The target is DNA-directed RNA polymerase subunit D.

Target sequence: MSKTWYPVIDYEKCISCLACVNFCPHGVYDVQDGKPVVVRPEECVDFCKGCLKGACPTGAISFVGDKVKTITDGGEAQ

Starting minibinder: MSYLDKFKEYAEKNGEPPQSLYEQIEAAREDRRRAERLKKNMPQTLKAYAELAEENGLDAEEFAQLAIEAFEEIAQ

Folding the sequences together gives this model.
């Protein structure tokens, strides 16, 4: 099965506090050259935003696969 | 009152950034992998969080002291 949910780090906002590395129990992040790096995106649990909401103080983390809503009326795009 | 409880009360009074660091420490108490990561990274994490706390008008030394005491309690 392919994995479509994983975090992405915006290094312009990141202050390298490593909170995301500390928080994630699944080993998604590691530290390289004093910065957090996504090393195992496949270990990120679906719909988990704990590293963003509970850890990242600058909002530097976003998620690939984060959907706004499901289609409810035939494809309105606005 | 434990050091973790003391830090919890501090975080509730002051909000962020103390609240999120408290949550990291609390989570580490119940999860060995988080505890190992927090232990490894705590110096860098605390430095960055103390700077954020100062930007939010908190005493960085007080924040760091309370956080260290809470972490040392769980790390043994």
């Amino acid at each position: 099965m392919s994995k479509t949910w994983y975090p992405v780090i915006d290094y312009e906002k990141c202050i390298s506090c490593l909170a995301c590395v500390n928080f994630c129990p699944h080993g998604v992040y590691d530290v390289q050259d004093g910065k957090p790096v996504v090393v195992r995106p496949e270990e990120c649990v679906d719909f988990c935003k704990g590293c963003l909401k509970g850890a990242c103080p600058t909002g530097a983390i976003s998620f690939v696969g984060d959907k706004v809503k499901t289609i409810t009326d035939g494809g309105e795009a606005q | 009152m434990s050091y973790l409880d003391k830090f919890k009360e501090y975080a509730e009074k002051n909000g962020e950034p103390p609240q999120s660091l408290y949550e990291q420490i609390e989570a580490a108490r119940e999860d060995r992998r988080r505890a190992e990561r927090l232990k490894k990274n705590m110096p860098q994490t605390l430095k960055a969080y103390a700077e954020l706390a100062e930007e939010n008008g908190l005493d960085a030394e007080e924040f760091a002291q309370l956080a260290i005491e809470a972490f040392e309690e769980i790390a043994q």

Nothing here was measured; all structures and outcomes are computed predictions.

## Candidate 1

Per the model, binding after Pro18Ala/Arg33Lys/Ala35Leu stays about level with the starting binder, which remains the working design. Binder positions 18 (helix 2) and 35 (helix 3) make no lasting target contact. Lys33 gives up a marginal contact with target Pro25, while binder Arg34 and Arg37 stop resting against target Pro25 and Val21, respectively, at little apparent cost.

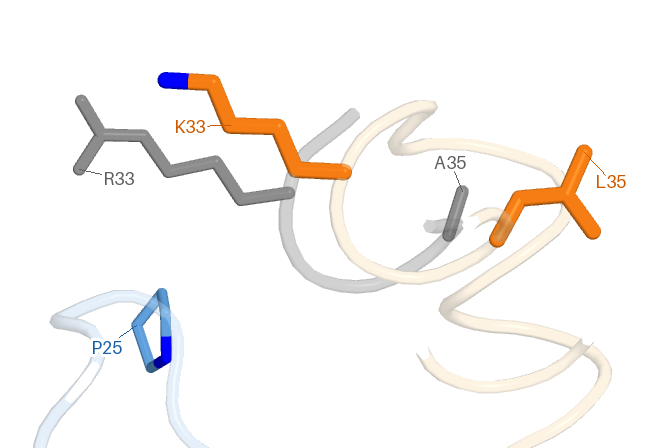
Arg33Lys/Ala35Leu with target Pro25, showing old side chains in gray, new ones in orange and target residues in blue. Each close-up shows one of several predicted models, with close polar atoms joined by dashes; a bond that most other predictions lack is treated as absent in the text.

## Candidate 2

The Gln24Lys/Gln44Leu/Leu52Ile variant's predicted engagement with the target fades sharply, and the binder cannot be placed reliably. Beforehand, Gln24 hydrogen-bonds to target Asn22, Gln44 bonds to the target backbone at Ser16 and Gly34, and Leu52 lies against target Ile15 and Pro57. A leucine side chain cannot form hydrogen bonds, making position 44 one plausible cause.

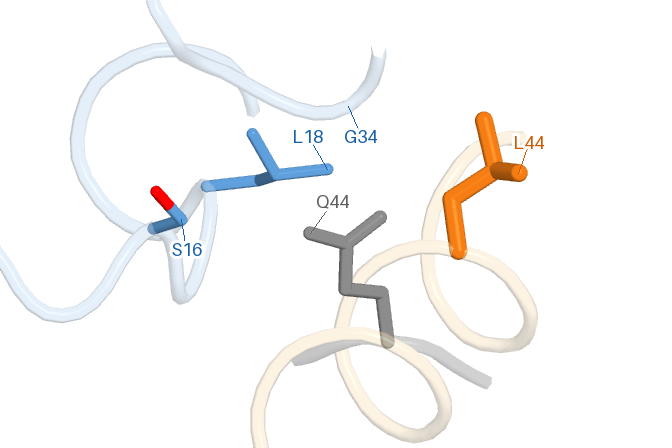
Gln44Leu with target Ser16, Leu18 and Gly34.

## Candidate 3

The computed consequence of Glu51Lys/Asn56Arg/Phe71Val is greatly weakened binding, with no dependable bound arrangement. None of the original residues holds a target contact, so contacts do not explain this. Added positive charge on helix 3 or lost bulk in helix 4 may disturb the binder itself.

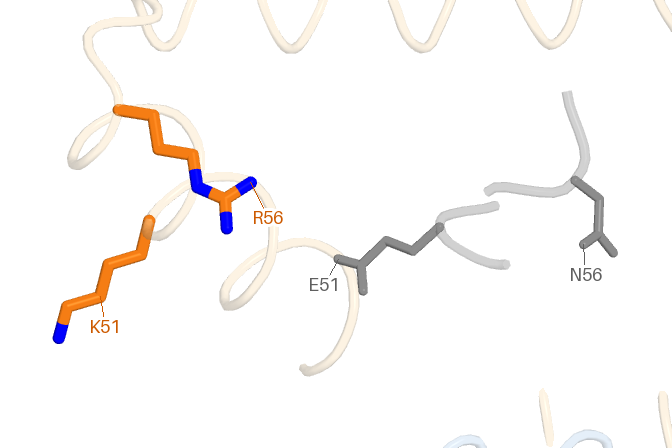
Asn56Arg/Glu51Lys, overlaid on the working design's pose.

## Candidate 4

Glu23Leu/Gln24Asn/Arg37Asn/Tyr49Phe is a predicted improvement on the target and becomes the working design. In helix 2, Leu23 settles against target Gly54, which glutamate only grazed, and Asn24 adds a hydrogen bond to the target's Ala19 backbone while keeping the bond to target Asn22. In helix 3, Asn37 replaces arginine's packing against target Val21 with bonds to the target backbone at Val21 and Cys24. Phe49 loses tyrosine's bond to the target's Ala55 backbone but still covers target Cys17, Ala19 and Pro57. Short amides seem to suit this exposed backbone, although no swap is isolated.

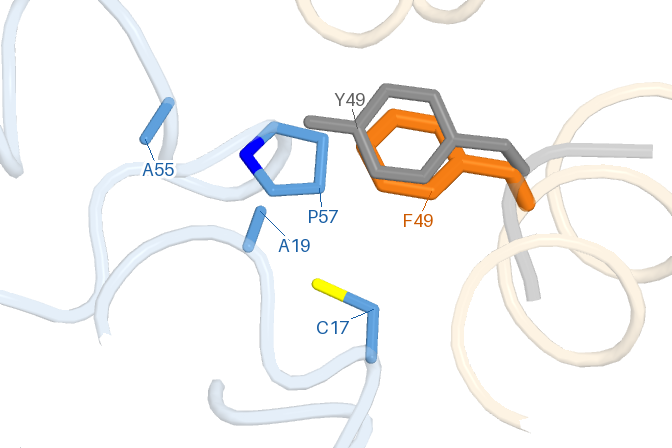
Tyr49Phe with target Cys17, Ala19, Ala55 and Pro57.

## Candidate 5

Variant Pro17Ile/Asn24Leu/Arg29Lys/Asn37Arg shows a loss in modelled affinity and is set aside. Leu24 meets target Ala19, Asn22 and Phe23 but forfeits asparagine's hydrogen bonds. Arg37 keeps the backbone bond to target Cys24 and loses that to target Val21. Since Ile17 and Lys29 make no lasting contact, the missing bonds are the likelier cause.

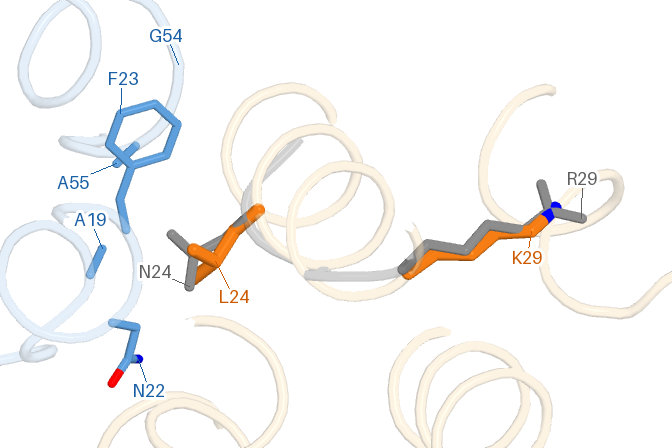
Asn24Leu/Arg29Lys with target Ala19, Asn22 and Phe23.

## Candidate 6

Per the model, binding after Asn24Val/Arg34Asn/Thr45Tyr moves steeply downward, leaving the binder's position uncertain. In the working design, Asn24 and Thr45 both hydrogen-bond to target Asn22, and Thr45 and Arg34 bond to the target backbone at Cys17 and Phe23, respectively. Valine lacks a polar group, and tyrosine may be too large for threonine's place.

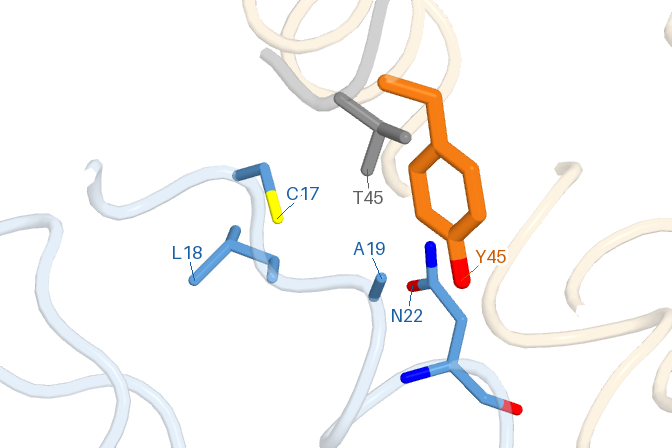
Thr45Tyr, overlaid on the working design's pose, with target Cys17, Leu18, Ala19 and Asn22.

## Candidate 7

The Pro18Ala/Ala35Leu/Leu58Ile variant's engagement is predicted to intensify, and all three swaps join the working design. None of these positions steadily contacts the target before or after, so the gain is unexplained. Candidate 1 shares the first two swaps, but its different background and third swap prevent crediting loop residue Ile58 alone.

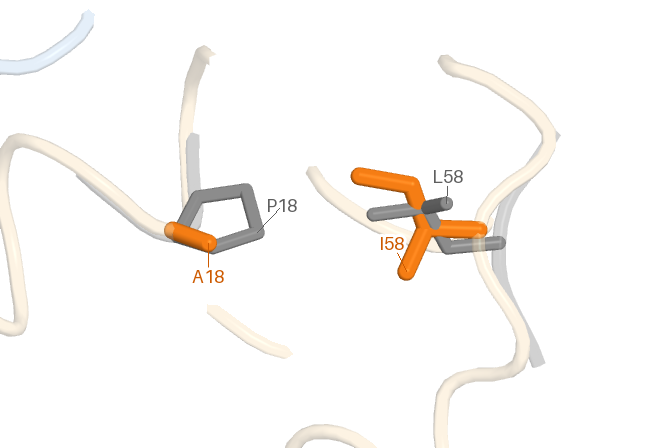
Pro18Ala/Leu58Ile on the binder.

## Candidate 8

The expected consequence of Arg34Val/Leu38Gln/Asn41Ser is much weaker binding. These helix 3 swaps preserve most contacts: Gln38 still meets target Asn22, and Ser41 still hydrogen-bonds to it. Val34 stays against target Phe23 and Pro25 but loses arginine's bond to the Phe23 backbone, which may account for part of the drop.

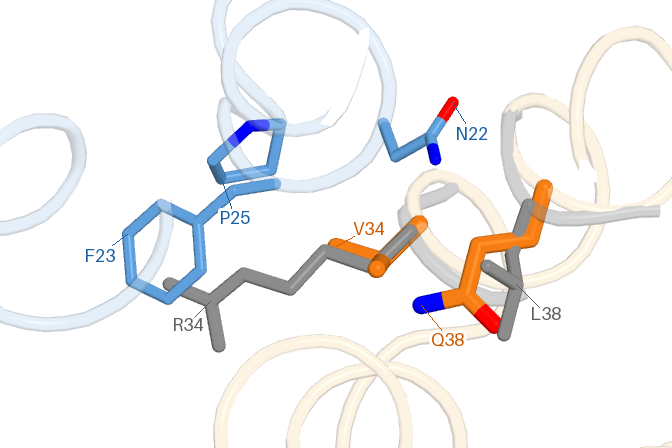
Arg34Val/Leu38Gln with target Asn22, Phe23 and Pro25.

## Candidate 9

Arg33Asn/Asn37Leu/Gln44Ser is a predicted impairment. Each swap removes hydrogen bonding to the target backbone: Arg33's to Pro25, Asn37's to Val21 and Cys24, and Gln44's to Ser16 and Gly34. Asn33 and Ser44 are probably too short to reach, while nonpolar Leu37 merely rests against target Asn22.

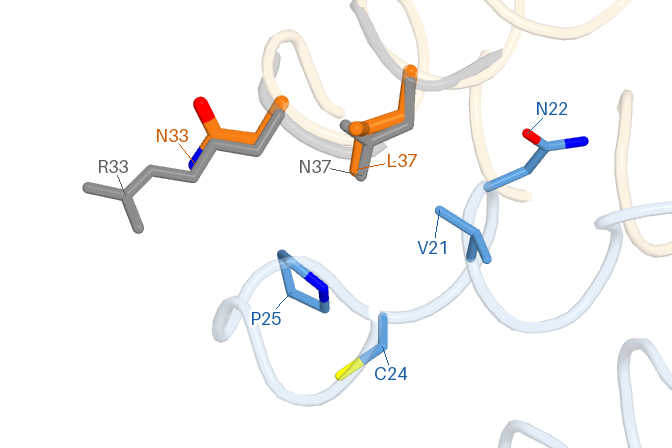
Asn37Leu/Arg33Asn with target Val21, Asn22, Cys24 and Pro25.

## Candidate 10

Variant Asn24Gln/Arg33Lys/Gln76Glu shows a loss in computed affinity. Gln24 still bonds to target Asn22 but not to the target's Ala19 backbone, and Lys33 touches target Pro25 without arginine's backbone bond. Binder position 76 has no lasting contact. Even conservative swaps appear to upset the geometry these bonds require.

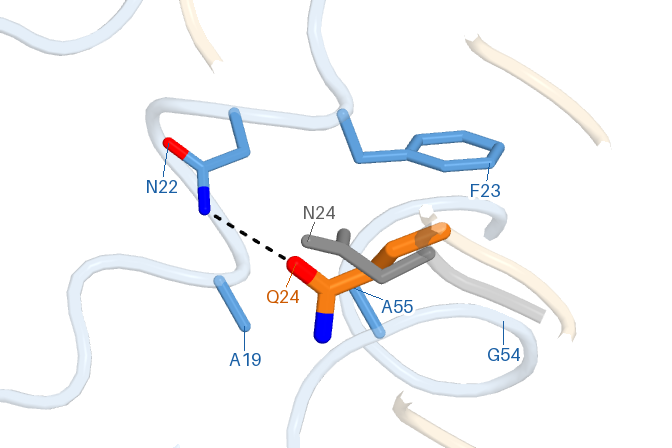
Asn24Gln with target Ala19, Asn22 and Ala55.

## Candidate 11

Per the model, binding after Asn24Leu/Asp31Asn/Gln44Asn/Phe49Ser falls far below that of the working design, and no trustworthy complex emerges. Loop residue Asp31 only skims target Pro25, so the other swaps are likelier causes. They remove the hydrogen-bonding amide at 24, shorten the one at 44, and delete the ring covering target Cys17, Ala19 and Pro57.

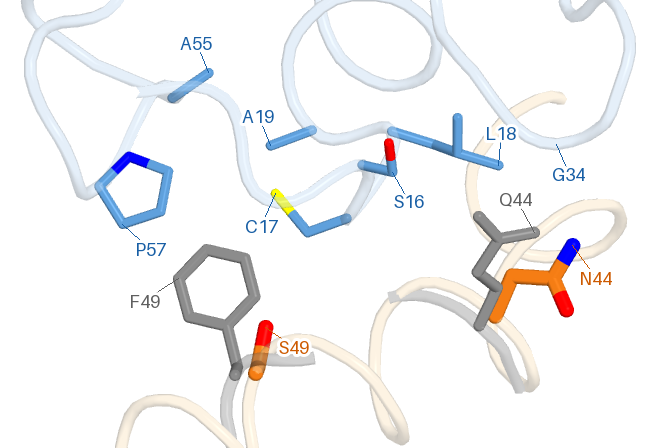
Gln44Asn/Phe49Ser with target Ser16, Cys17, Ala19, Gly34 and Pro57.

## Candidate 12

The Leu23Val/Phe49Glu/Leu52Ala variant's modelled engagement fades severely, with no reliable placement. In the working design, Leu23 meets target Gly54, while Phe49 and Leu52 together cover target Ile15, Cys17, Ala19 and Pro57. Shrinking the leucines and bringing a charge to this nonpolar patch would plausibly undo its hydrophobic packing.

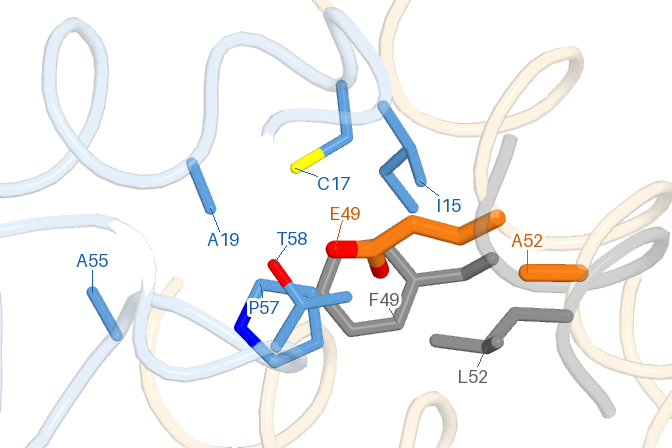
Phe49Glu/Leu52Ala with target Ile15, Cys17, Ala19 and Pro57.

## Candidate 13

The predicted consequence of Leu23Glu/Arg33Lys/Asn37Arg/Phe49Tyr is weakened binding. Glu23 still meets target Gly54, and both Tyr49 and binder Ser20 gain bonds to the target's Ala55 backbone. However, Lys33 leaves target Pro25, and Arg37 lacks the backbone bond to target Val21. The new bonds apparently fail to compensate.

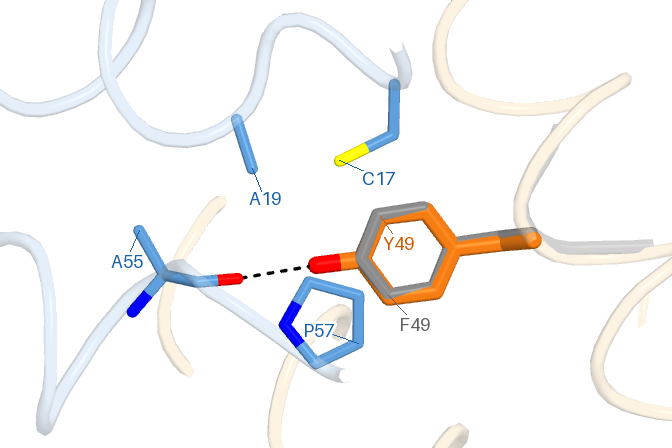
Phe49Tyr with target Cys17, Ala19, Ala55 and Pro57.

## Candidate 14

Pro17Ser/Leu23Lys/Asn37Asp/Gln44Ala is a large predicted impairment, and the bound arrangement is unresolved. Neither aspartate nor alanine offers the side-chain donor with which Asn37 and Gln44 can bond to the target backbone, a possible cause. Lys23 also adds charge where leucine met target Gly54, whereas Pro17 had only brushed target Pro57.

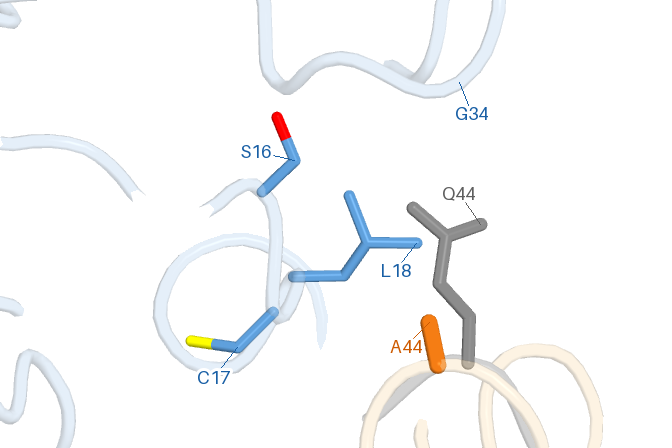
Gln44Ala, overlaid on the working design's pose, with target Ser16, Cys17, Leu18 and Gly34.

## Candidate 15

Variant Met1Ser/Glu30Ile/Glu54Lys/Ile74Val shows a gain in predicted affinity and becomes the working design. Binder positions 1 and 30 lie in loops, 54 in helix 3 and 74 in helix 4, all without stable target contact before or after. The only interface change is that binder Ala48 loses touch with target Ile15, which does not explain the gain.

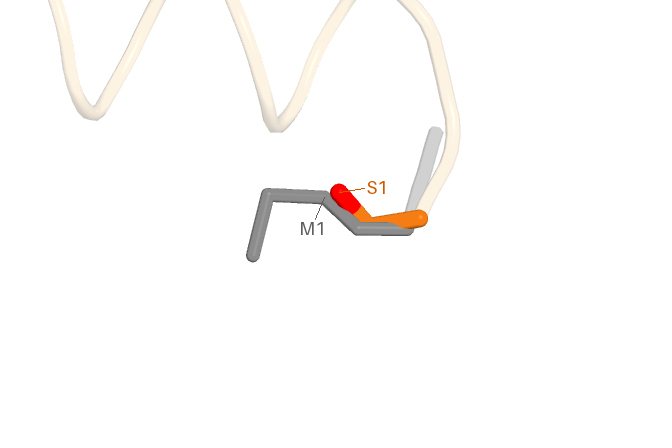
Met1Ser on the binder.

## Candidate 16

Per the model, binding after Asn24Thr/Asn41Phe/Gln44Tyr/Phe49Ile moves downward from the working design. Phe41 spreads over target Leu18, Val21 and Val31 but gives up the bond to target Asn22. Thr24 and Tyr44 make only glancing contacts in place of hydrogen bonds, and Ile49 misses target Ala19. Extra nonpolar contact seems a poor exchange for these losses.

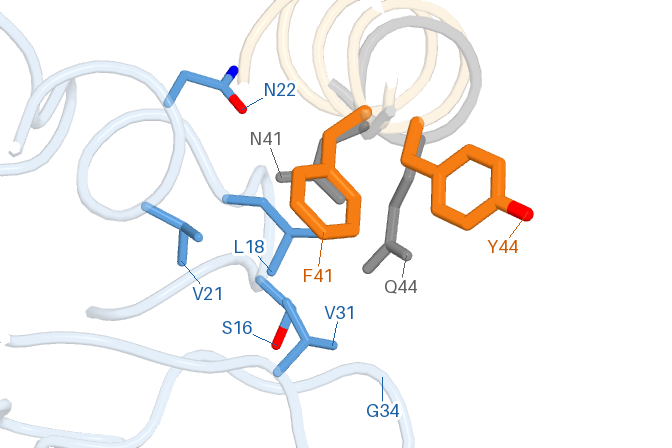
Asn41Phe/Gln44Tyr with target Ser16, Leu18, Val21, Asn22, Val31 and Gly34.

## Candidate 17

The Asn37Glu/Leu38Met/Asn41Ile variant's engagement is expected to fade sharply. Glu37 loses the bonds to the target backbone at Val21 and Cys24, and Ile41 loses that to target Asn22, although Met38 gains a backbone bond there. Unchanged binder Asn24 also trades target Ala19 and Asn22 for Ala55, suggesting that the disturbance spreads to helix 2.

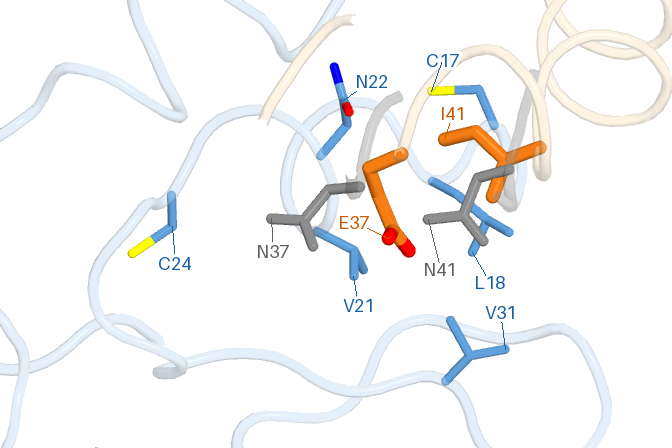
Asn41Ile/Asn37Glu with target Leu18, Val21, Asn22 and Cys24.

## Candidate 18

The modelled consequence of Ser20Trp/Asp31Val/Arg33Trp/Phe49Ile is greatly weakened binding, without a credible placement. In the working design, Ser20 and Phe49 sit against target Pro57, while Arg33 bonds to the backbone of target Pro25 and Asp31 grazes that residue. The bulky tryptophans may crowd both sites, although their effects cannot be separated from the other swaps.

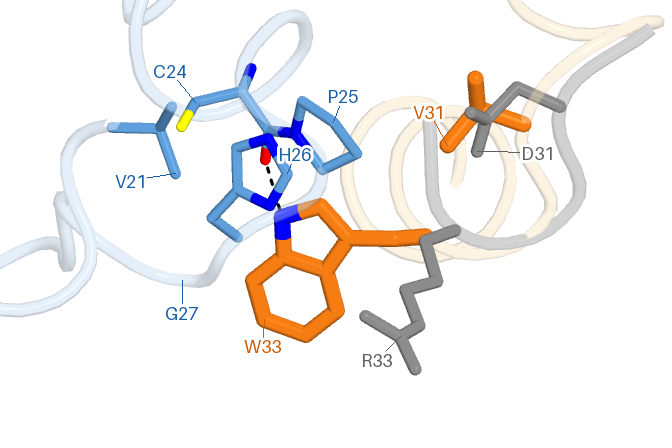
Arg33Trp/Asp31Val with target Val21, Cys24, Pro25, His26 and Gly27.

## Candidate 19

Arg34Glu/Leu38Tyr/Asn41Thr/Ala48Leu is a severe predicted impairment. Tyr38 adds a backbone bond to target Asn22, Thr41 preserves asparagine's contacts, and Leu48 reaches target Ile15. Yet Glu34 loses target Phe23 entirely, and binder Ser20, Arg33 and Asn37 all shed packing. As in candidate 8, losing Arg34's bond to the target backbone may contribute, but both candidates also change positions 38 and 41.

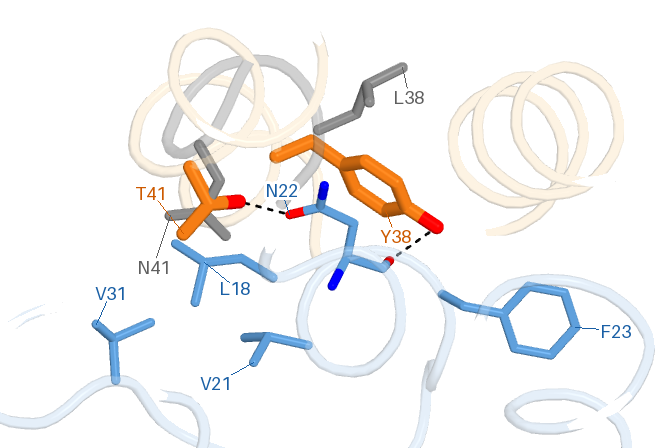
Asn41Thr/Leu38Tyr with target Leu18, Val21, Asn22, Phe23 and Val31.

## Resulting design

The best design combines the swaps of candidates 4, 7 and 15. Its interface is modelled with confidence, and its predicted binding is far better than the starting binder's.

Final sequence: SSYLDKFKEYAEKNGEPAQSLYLNIEAARIDRRRLENLKKNMPQTLKAFAELAKENGIDAEEFAQLAIEAFEEVAQ

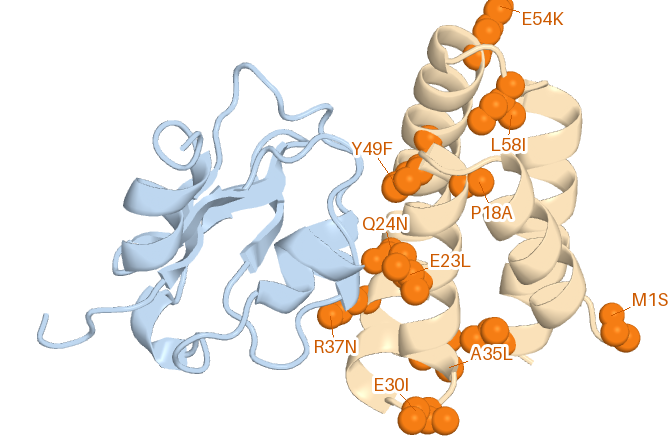
The final complex, with the target pale blue, the binder pale orange and side chains that differ from the start as orange spheres.

The predictions favor a binder that hydrogen-bonds to the target's exposed backbone and Asn22 while covering the adjacent nonpolar patch. Because swaps come in groups, preferences at single positions are inferences.

For the polar contacts, they favor donors of suitable length: binder Asn24 for target Ala19, Arg33 for target Pro25, Arg34 for target Phe23, Asn37 for target Val21 and Cys24, and Gln44 for target Ser16 and Gly34. Binder Asn24, Asn41 and Thr45 bond to target Asn22, with binder Leu38 alongside. For the nonpolar contacts, they favor binder Phe49, Leu52 and a small Ala48 over the target's Ile15, Cys17, Ala19 and Pro57 patch, with binder Ser20 at its edge and binder Leu23 against target Gly54.

The predictions disfavor resizing the hydrogen-bonding side chains or making them nonpolar, placing acids at binder positions 34, 37 or 49, and adding large aromatics at 20, 33 or 45. Swaps outside the interface can help, but they can also be very costly, so a lack of target contact does not make a position safe to change.